Nanobody recognition of transcription elongation factor A protein 1-like

Target, transcription elongation factor A protein 1-like: MAKNQEVEYIAKKLDKMVHKKNTDGALDLLRELKNIKMSLETLQSTRVGMSVNAVRKHSSEEEVQTLAKVLIKSWKKLLDGAEGKPEEKEKKNEDSPVRSSSTSKGSDSTEKRSVAH

Starting nanobody, numbered sequentially: QVQLVESGGALVQPGGSLRLSCAASGFTITNQVMRWYRQAPGKEREWVAGILVNMDLISYEDSVKGRFTISRDDARNTVYLQMNSLKPEDTAVYYCAALVLLSRDTGEVYTYWGQGTQVTVSS

Co-folded model of the target and the binder:
């Protein structure tokens, strides 16, 4: 997916900055990440979580540290099983014509309780 | 074939401790989201804790923060839930769940569940 490729590209750039011990430009990359709607799938398929955390740990600039913390905190919410209730199979037998193979964020069909209706 | 097997549930007194294990097979936990849920009699299943393994990104439900700790052992392909300061309201069947990325190309994710392990906290 193009979004996952974009995210992985940003992650690699952040990793390079940390390796060189020079995080100039990291703030702009973190702002790009903030404008991307993150999903658990993207966090699972890229290294961006590790890259942002490494920037947070190694940057001496407070604004970079703060934005990295904000991003990580927002991504922790994606782990909540109470949030992003899995897609609900509410007895609809029709699928959307604009469909996608990717289903998404916090999703799962394994919670059969929503099907009981 | 994916399988999750929970173990470590027992009867304990209030204030006691238990460590639950979730042994995974059929996939490697390294890049996956692993979660613990619990279900008390007559109640809906509730989320307890989650971890994105590759970065140790961890989140807890408020009522267990400071008492429960999720962790992992990559060599054993296993996730743990250390439960301290147990209370009667922690009595439940505890379930492990895995959100497994089936295809990086499509982003397809499937959730697998274990069969559960019983934790009983009573005086």
């Amino acid at each position: 997916m193009a979004k996952n490729q974009e995210v992985e590209y940003i992650a690699k750039k952040l990793d390079k900055m940390v390796h060189k011990k020079n995080t100039d430009g990291a703030l702009d990359l973190l702002r790009e990440l903030k404008n991307i709607k993150m999903s658990l799938e993207t966090l699972q398929s890229t290294r961006v979580g590790m890259s942002v955390n490494a920037v947070r740990k190694h940057s001496s600039e407070e604004e970079v540290q703060t934005l990295a913390k904000v991003l990580i905190k927002s991504w922790k919410k994606l782990l909540d099983g109470a949030e992003g209730k899995p897609e609900e199979k509410e007895k609809k037998n029709e699928d959307s014509p604009v469909r996608s193979s990717s289903t998404s964020k916090g999703s799962d069909s394994t919670e059969k309780r929503s099907v009981a209706h | 074939q994916v399988q999750l097997v929970e173990s470590g549930g027992a009867l304990v007194q209030p204030g006691g401790s238990l460590r639950l294990s979730c042994a995974a097979s059929g996939f490697t936990i390294t890049n996956q989201v692993m979660r613990w849920y619990r279900q008390a009699p007559g109640k809906e299943r509730e989320w307890v804790a989650g971890i994105l393994v590759n970065m140790d990104l961890i989140s807890y439900e408020d009522s267990v923060k400071g008492r429960f700790t999720i962790s992992r052992d990559d060599a054993r392909n296993t996730v743990y839930l250390q439960m301290n300061s147990l209370k009667p309201e922690d009595t439940a069947v505890y379930y492990c769940a895995a959100l497994v990325l089936l295809s990086r190309d499509t982003g397809e994710v499937y959730t697998y569940w274990g069969q559960g392990t019983q934790v009983t906290v009573s005086s």

Every structure and binding outcome here was predicted by computation, and none was measured.

1. The first swap was N31D in CDR1, where the asparagine had only grazed target Q44. Against the starting nanobody, the variant won on predicted affinity and became the parent sequence. The binder settled differently, and D31 formed a salt bridge with target R47 and a backbone hydrogen bond to target Q44. Charge pairing probably helped, even though binder R104 also came close to R47.

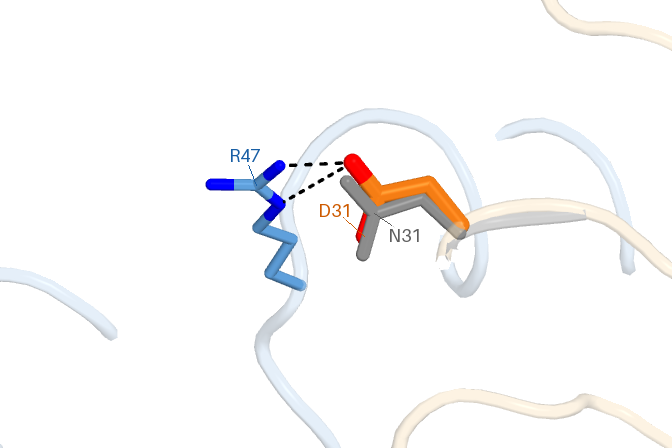
N31D beside target R47, with the old side chain gray, the new one orange and target residues blue. In every panel, a dashed line is a polar contact in that particular model; the text follows the consensus of the predictions, so the two can differ.

2. V33Y replaced a CDR1 valine that rested against target L40 and L79. In short, much worse binding was likely. No reliable binding mode emerged, suggesting that the space by these two helical leucines could not hold a tyrosine ring.

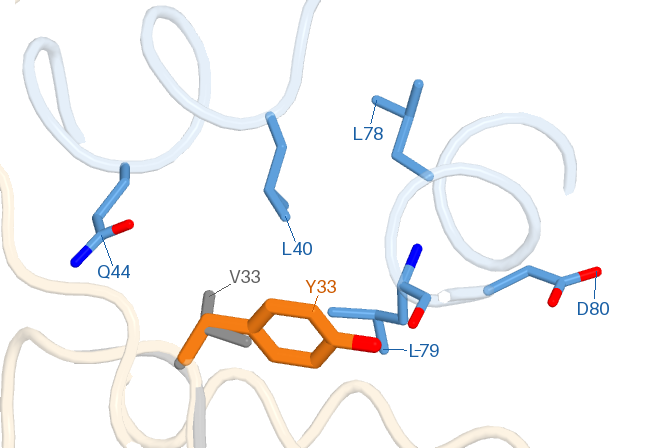
V33Y overlaid on the earlier pose, with target L40, Q44 and L79.

3. Y110W changed a CDR3 tyrosine that lay against target K89 and hydrogen-bonded to the backbone of target E90. Variant and parent sequence were expected to bind about equally. The tryptophan met target E94 instead, apparently exchanging one dispensable contact for another.

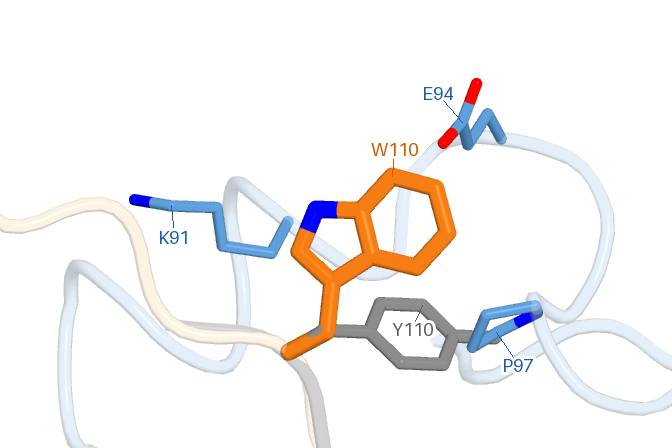
Y110W with target K91, E94 and P97.

4. This round combined R35N in CDR1 with V100I and T111D in CDR3. R35 had hydrogen-bonded to the backbone of target L79, while V100 and T111 brushed target Q44 and E88, respectively. The variant lost heavily to the parent sequence on predicted affinity and could not be placed with confidence. Losing the arginine's reach was a plausible cause, but no swap was tested alone.

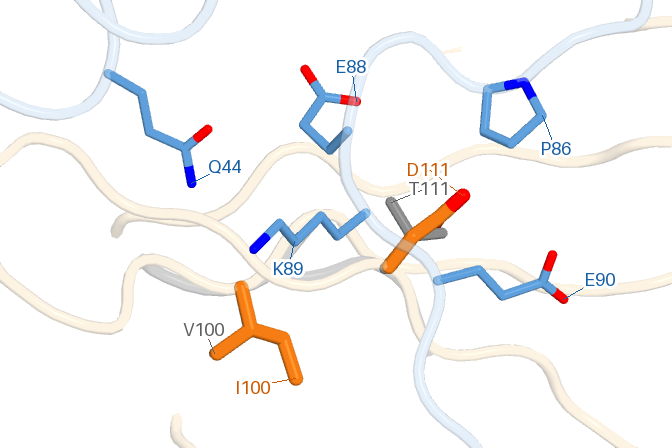
T111D and V100I overlaid on the earlier pose, with target Q44, E88 and E90.

5. Q32L replaced a CDR1 glutamine that hydrogen-bonded to target Q44. The forecast was worse binding. Leucine, whose side chain cannot make such a bond, only skimmed Q44, and new contacts elsewhere with target K76, D80 and G81 seemingly failed to compensate.

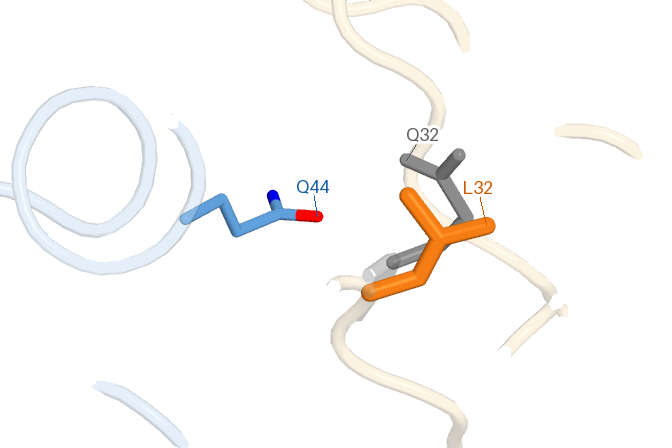
Q32L with target Q44.

6. N54L altered a CDR2 asparagine lying against target M50. The variant was modelled to bind much as the parent sequence did. Leucine kept that contact and added target R47, but the extra packing brought no evident benefit, and the swap was not retained.

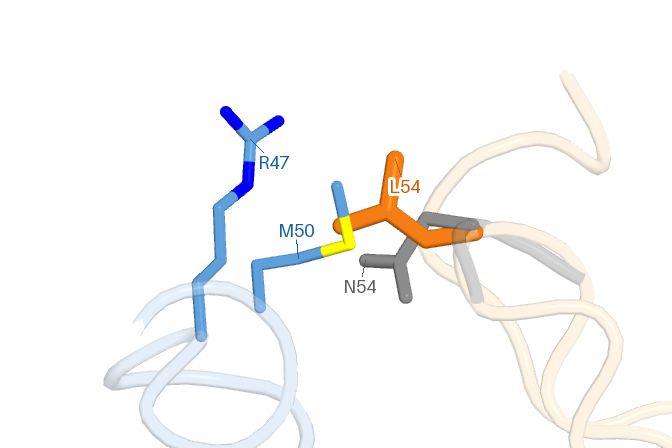
N54L with target R47 and M50.

7. M55F exchanged a CDR2 methionine that touched target G49 and I72. The variant beat the parent sequence on predicted affinity and replaced it. Phenylalanine kept both contacts and added target L43, M50 and N53, while binder L57 also reached I72. The rigid ring probably filled this largely nonpolar helical surface better than a flexible chain.

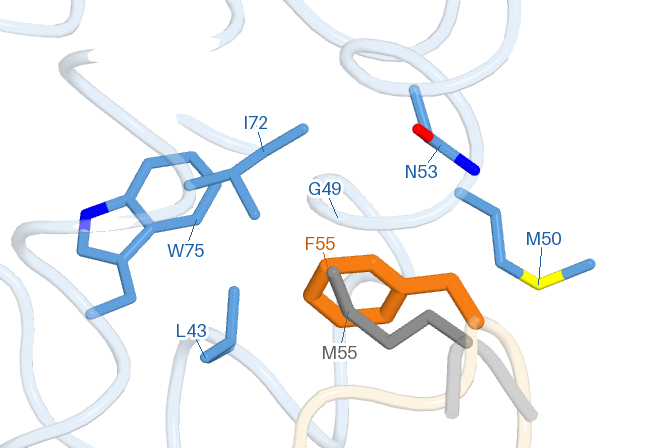
M55F with target L43, G49, M50, N53, I72 and W75.

8. D31G in CDR1 came with L101N and V109I in CDR3. D31 had bonded to target Q44 and R47, L101 had met target S45, and V109 target E41. In brief, far worse binding was likely. Glycine lost both bonds, whereas N101 hydrogen-bonded to S45, and I109 kept E41 and added a backbone bond to target K89. The missing salt bridge was a natural suspect given round 1, though the other swaps may have contributed.

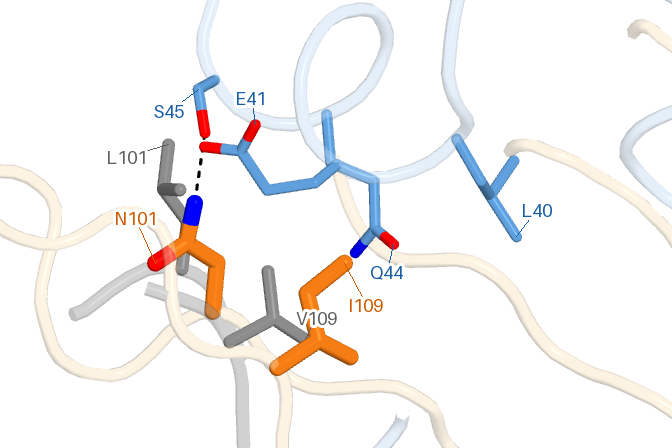
V109I and L101N with target L40, E41, Q44 and S45.

9. L99R, D105R and V109T all fell in CDR3. L99 had bonded through its backbone to target Q44, D105 had no regular partner, and V109 lay against target E41. The variant was predicted to bind tighter than the parent sequence, and all three swaps were carried forward. R99 kept the backbone bond and added a salt bridge to E41, another hydrogen bond to Q44 and packing against target L40. T109 left E41, and binder Q32 lost its bond to Q44. R99 offered the likeliest explanation, although its effect was not isolated.

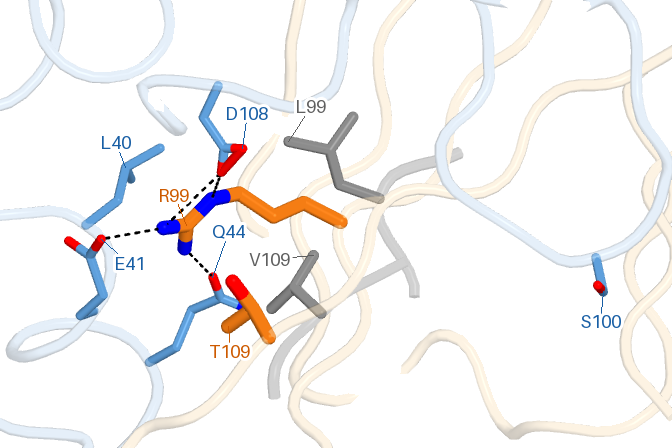
L99R and V109T with target L40, E41 and Q44.

10. Y110S shortened the CDR3 tyrosine, which by now had no lasting target contact. Against the parent sequence, the variant tied on predicted affinity. Serine merely brushed target E94, so the ring appeared to contribute little.

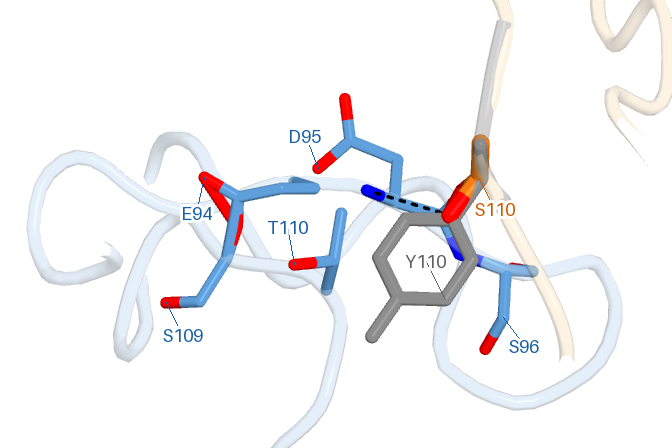
Y110S with target E94, D95 and S96.

11. I51T and S59G in CDR2 accompanied T109Y in CDR3. S59 had rested on target K76 and L79, while I51 and T109 grazed target L79 and Q44, respectively. The likely result was worse binding. None of the new residues made more than glancing contact, and binder V33 lost its hold on L79. Thinner packing around that leucine may have been responsible, though no single swap could be blamed.

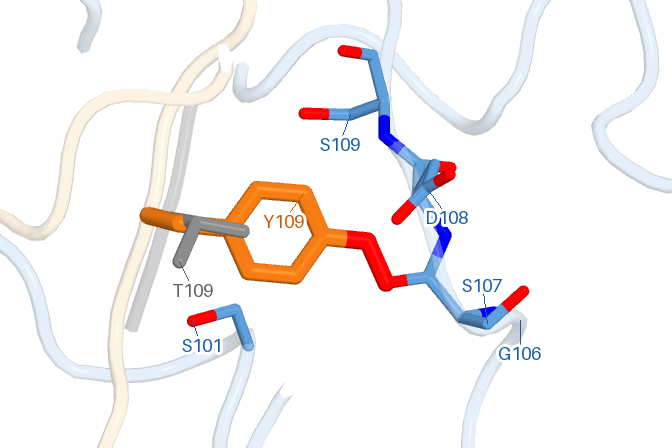
T109Y with target S101, G106 and D108.

12. T111N changed a CDR3 threonine in faint contact with target D108. Variant and parent sequence were computed to bind about the same. Asparagine was equally marginal beside target E90, consistent with a position outside the core interface.

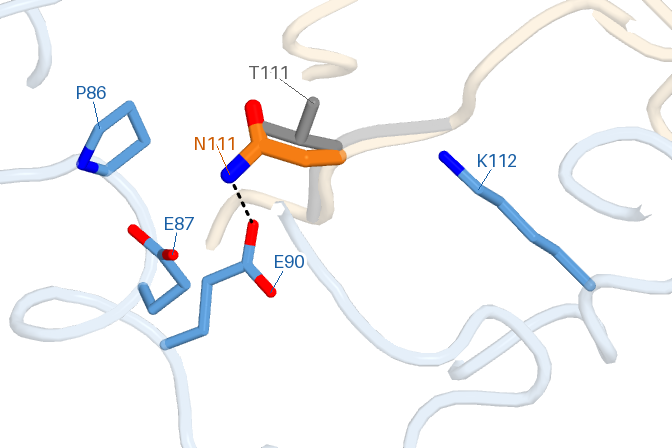
T111N with target P86, E87 and E90.

13. Y110L replaced the CDR3 tyrosine, which still lacked a stable partner. The variant drew level with the parent sequence on modelled affinity. Leucine scarcely reached target E90, and this highly charged stretch presumably offered it little to grip.

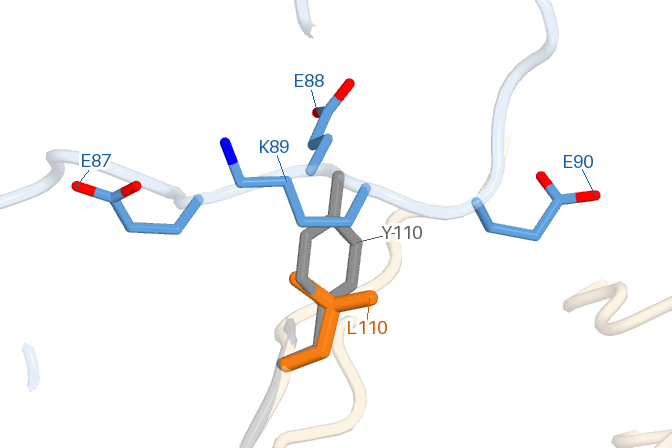
Y110L with target E88, K89 and E90.

14. N54L in CDR2 was combined with L101N and Y110L in CDR3. N54 had touched target M50, L101 had covered target Q44 and S45, and Y110 was unengaged. The prediction came down to worse binding. L54 again added target R47, but N101 kept only slight contacts, and binder F55 lost target I72. Since the other two swaps had been neutral alone, L101N was the probable cause.

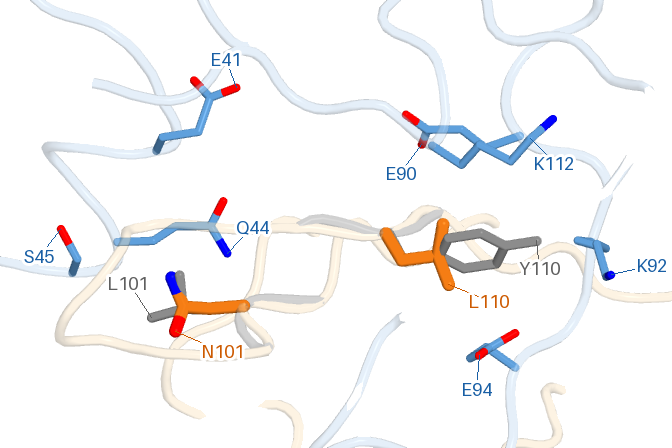
Y110L and L101N with target E41, Q44, S45 and E90.

15. I58F in CDR2 joined R104H and T109L in CDR3. R104 had hydrogen-bonded to the backbone of target S45 and lain against the like-charged target R47. I58 had skimmed target K76 and L79, and T109 target Q44. The variant was expected to bind more weakly than the parent sequence. Yet histidine kept the S45 bond and added one to R47, L109 reached target E41, and F58 stayed peripheral. The contacts did not explain the loss.

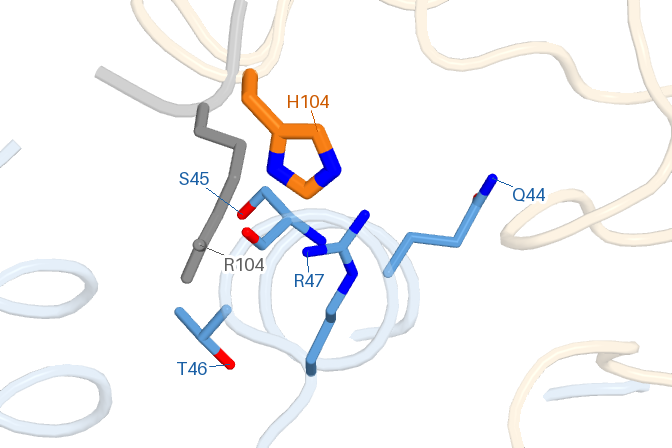
R104H with target Q44, S45, T46 and R47.

16. T111H replaced the CDR3 threonine that grazed target D108. On predicted affinity, it tied with the parent sequence. Histidine only brushed target E83, G84 and E94, probably too lightly to matter.

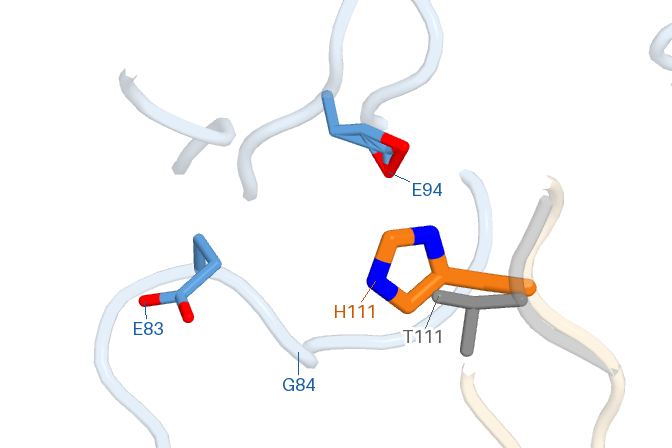
T111H with target E83, G84 and E94.

The best design came from round 9 and carried N31D, M55F, L99R, D105R and V109T. It was predicted to bind far better than the starting nanobody, with a confidently modelled interface.

Final sequence: QVQLVESGGALVQPGGSLRLSCAASGFTITDQVMRWYRQAPGKEREWVAGILVNFDLISYEDSVKGRFTISRDDARNTVYLQMNSLKPEDTAVYYCAARVLLSRRTGETYTYWGQGTQVTVSS

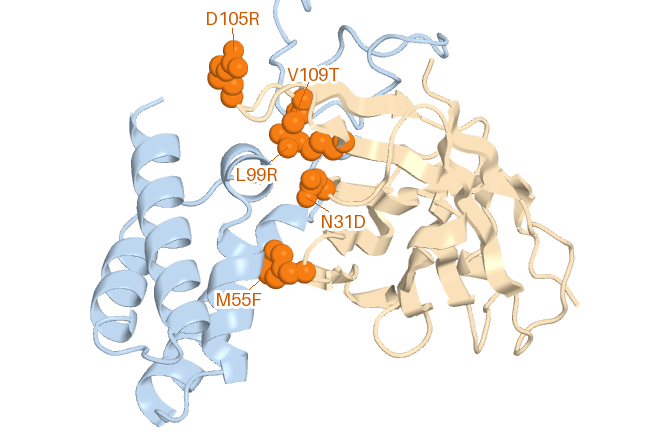
The final complex, with the target pale blue, the binder pale orange and side chains that differ from the start as orange spheres.

The predictions favored a binder that matched both the charged and the nonpolar parts of the target's helical face. On the charged side, this meant an acidic residue at binder position 31 opposite target R47 and, less certainly, arginine at 99 for target E41 and Q44. On the nonpolar side, it meant an aromatic ring at 55 against target G49, M50 and I72, and a compact valine at 33 by target L40 and L79. Binder R35, W47, L57 and S59 surrounded target L79, while leucine at 101 covered target Q44 and S45.

The predictions disfavored a bulky ring at binder position 33 and leucine in place of the polar Q32. Combined swaps that shortened D31, R35 or S59, made L101 polar or replaced R104 also fared worse, although individual blame remained uncertain. Single swaps at 54, 110 and 111 made little predicted difference, and added contacts did not by themselves ensure a better design.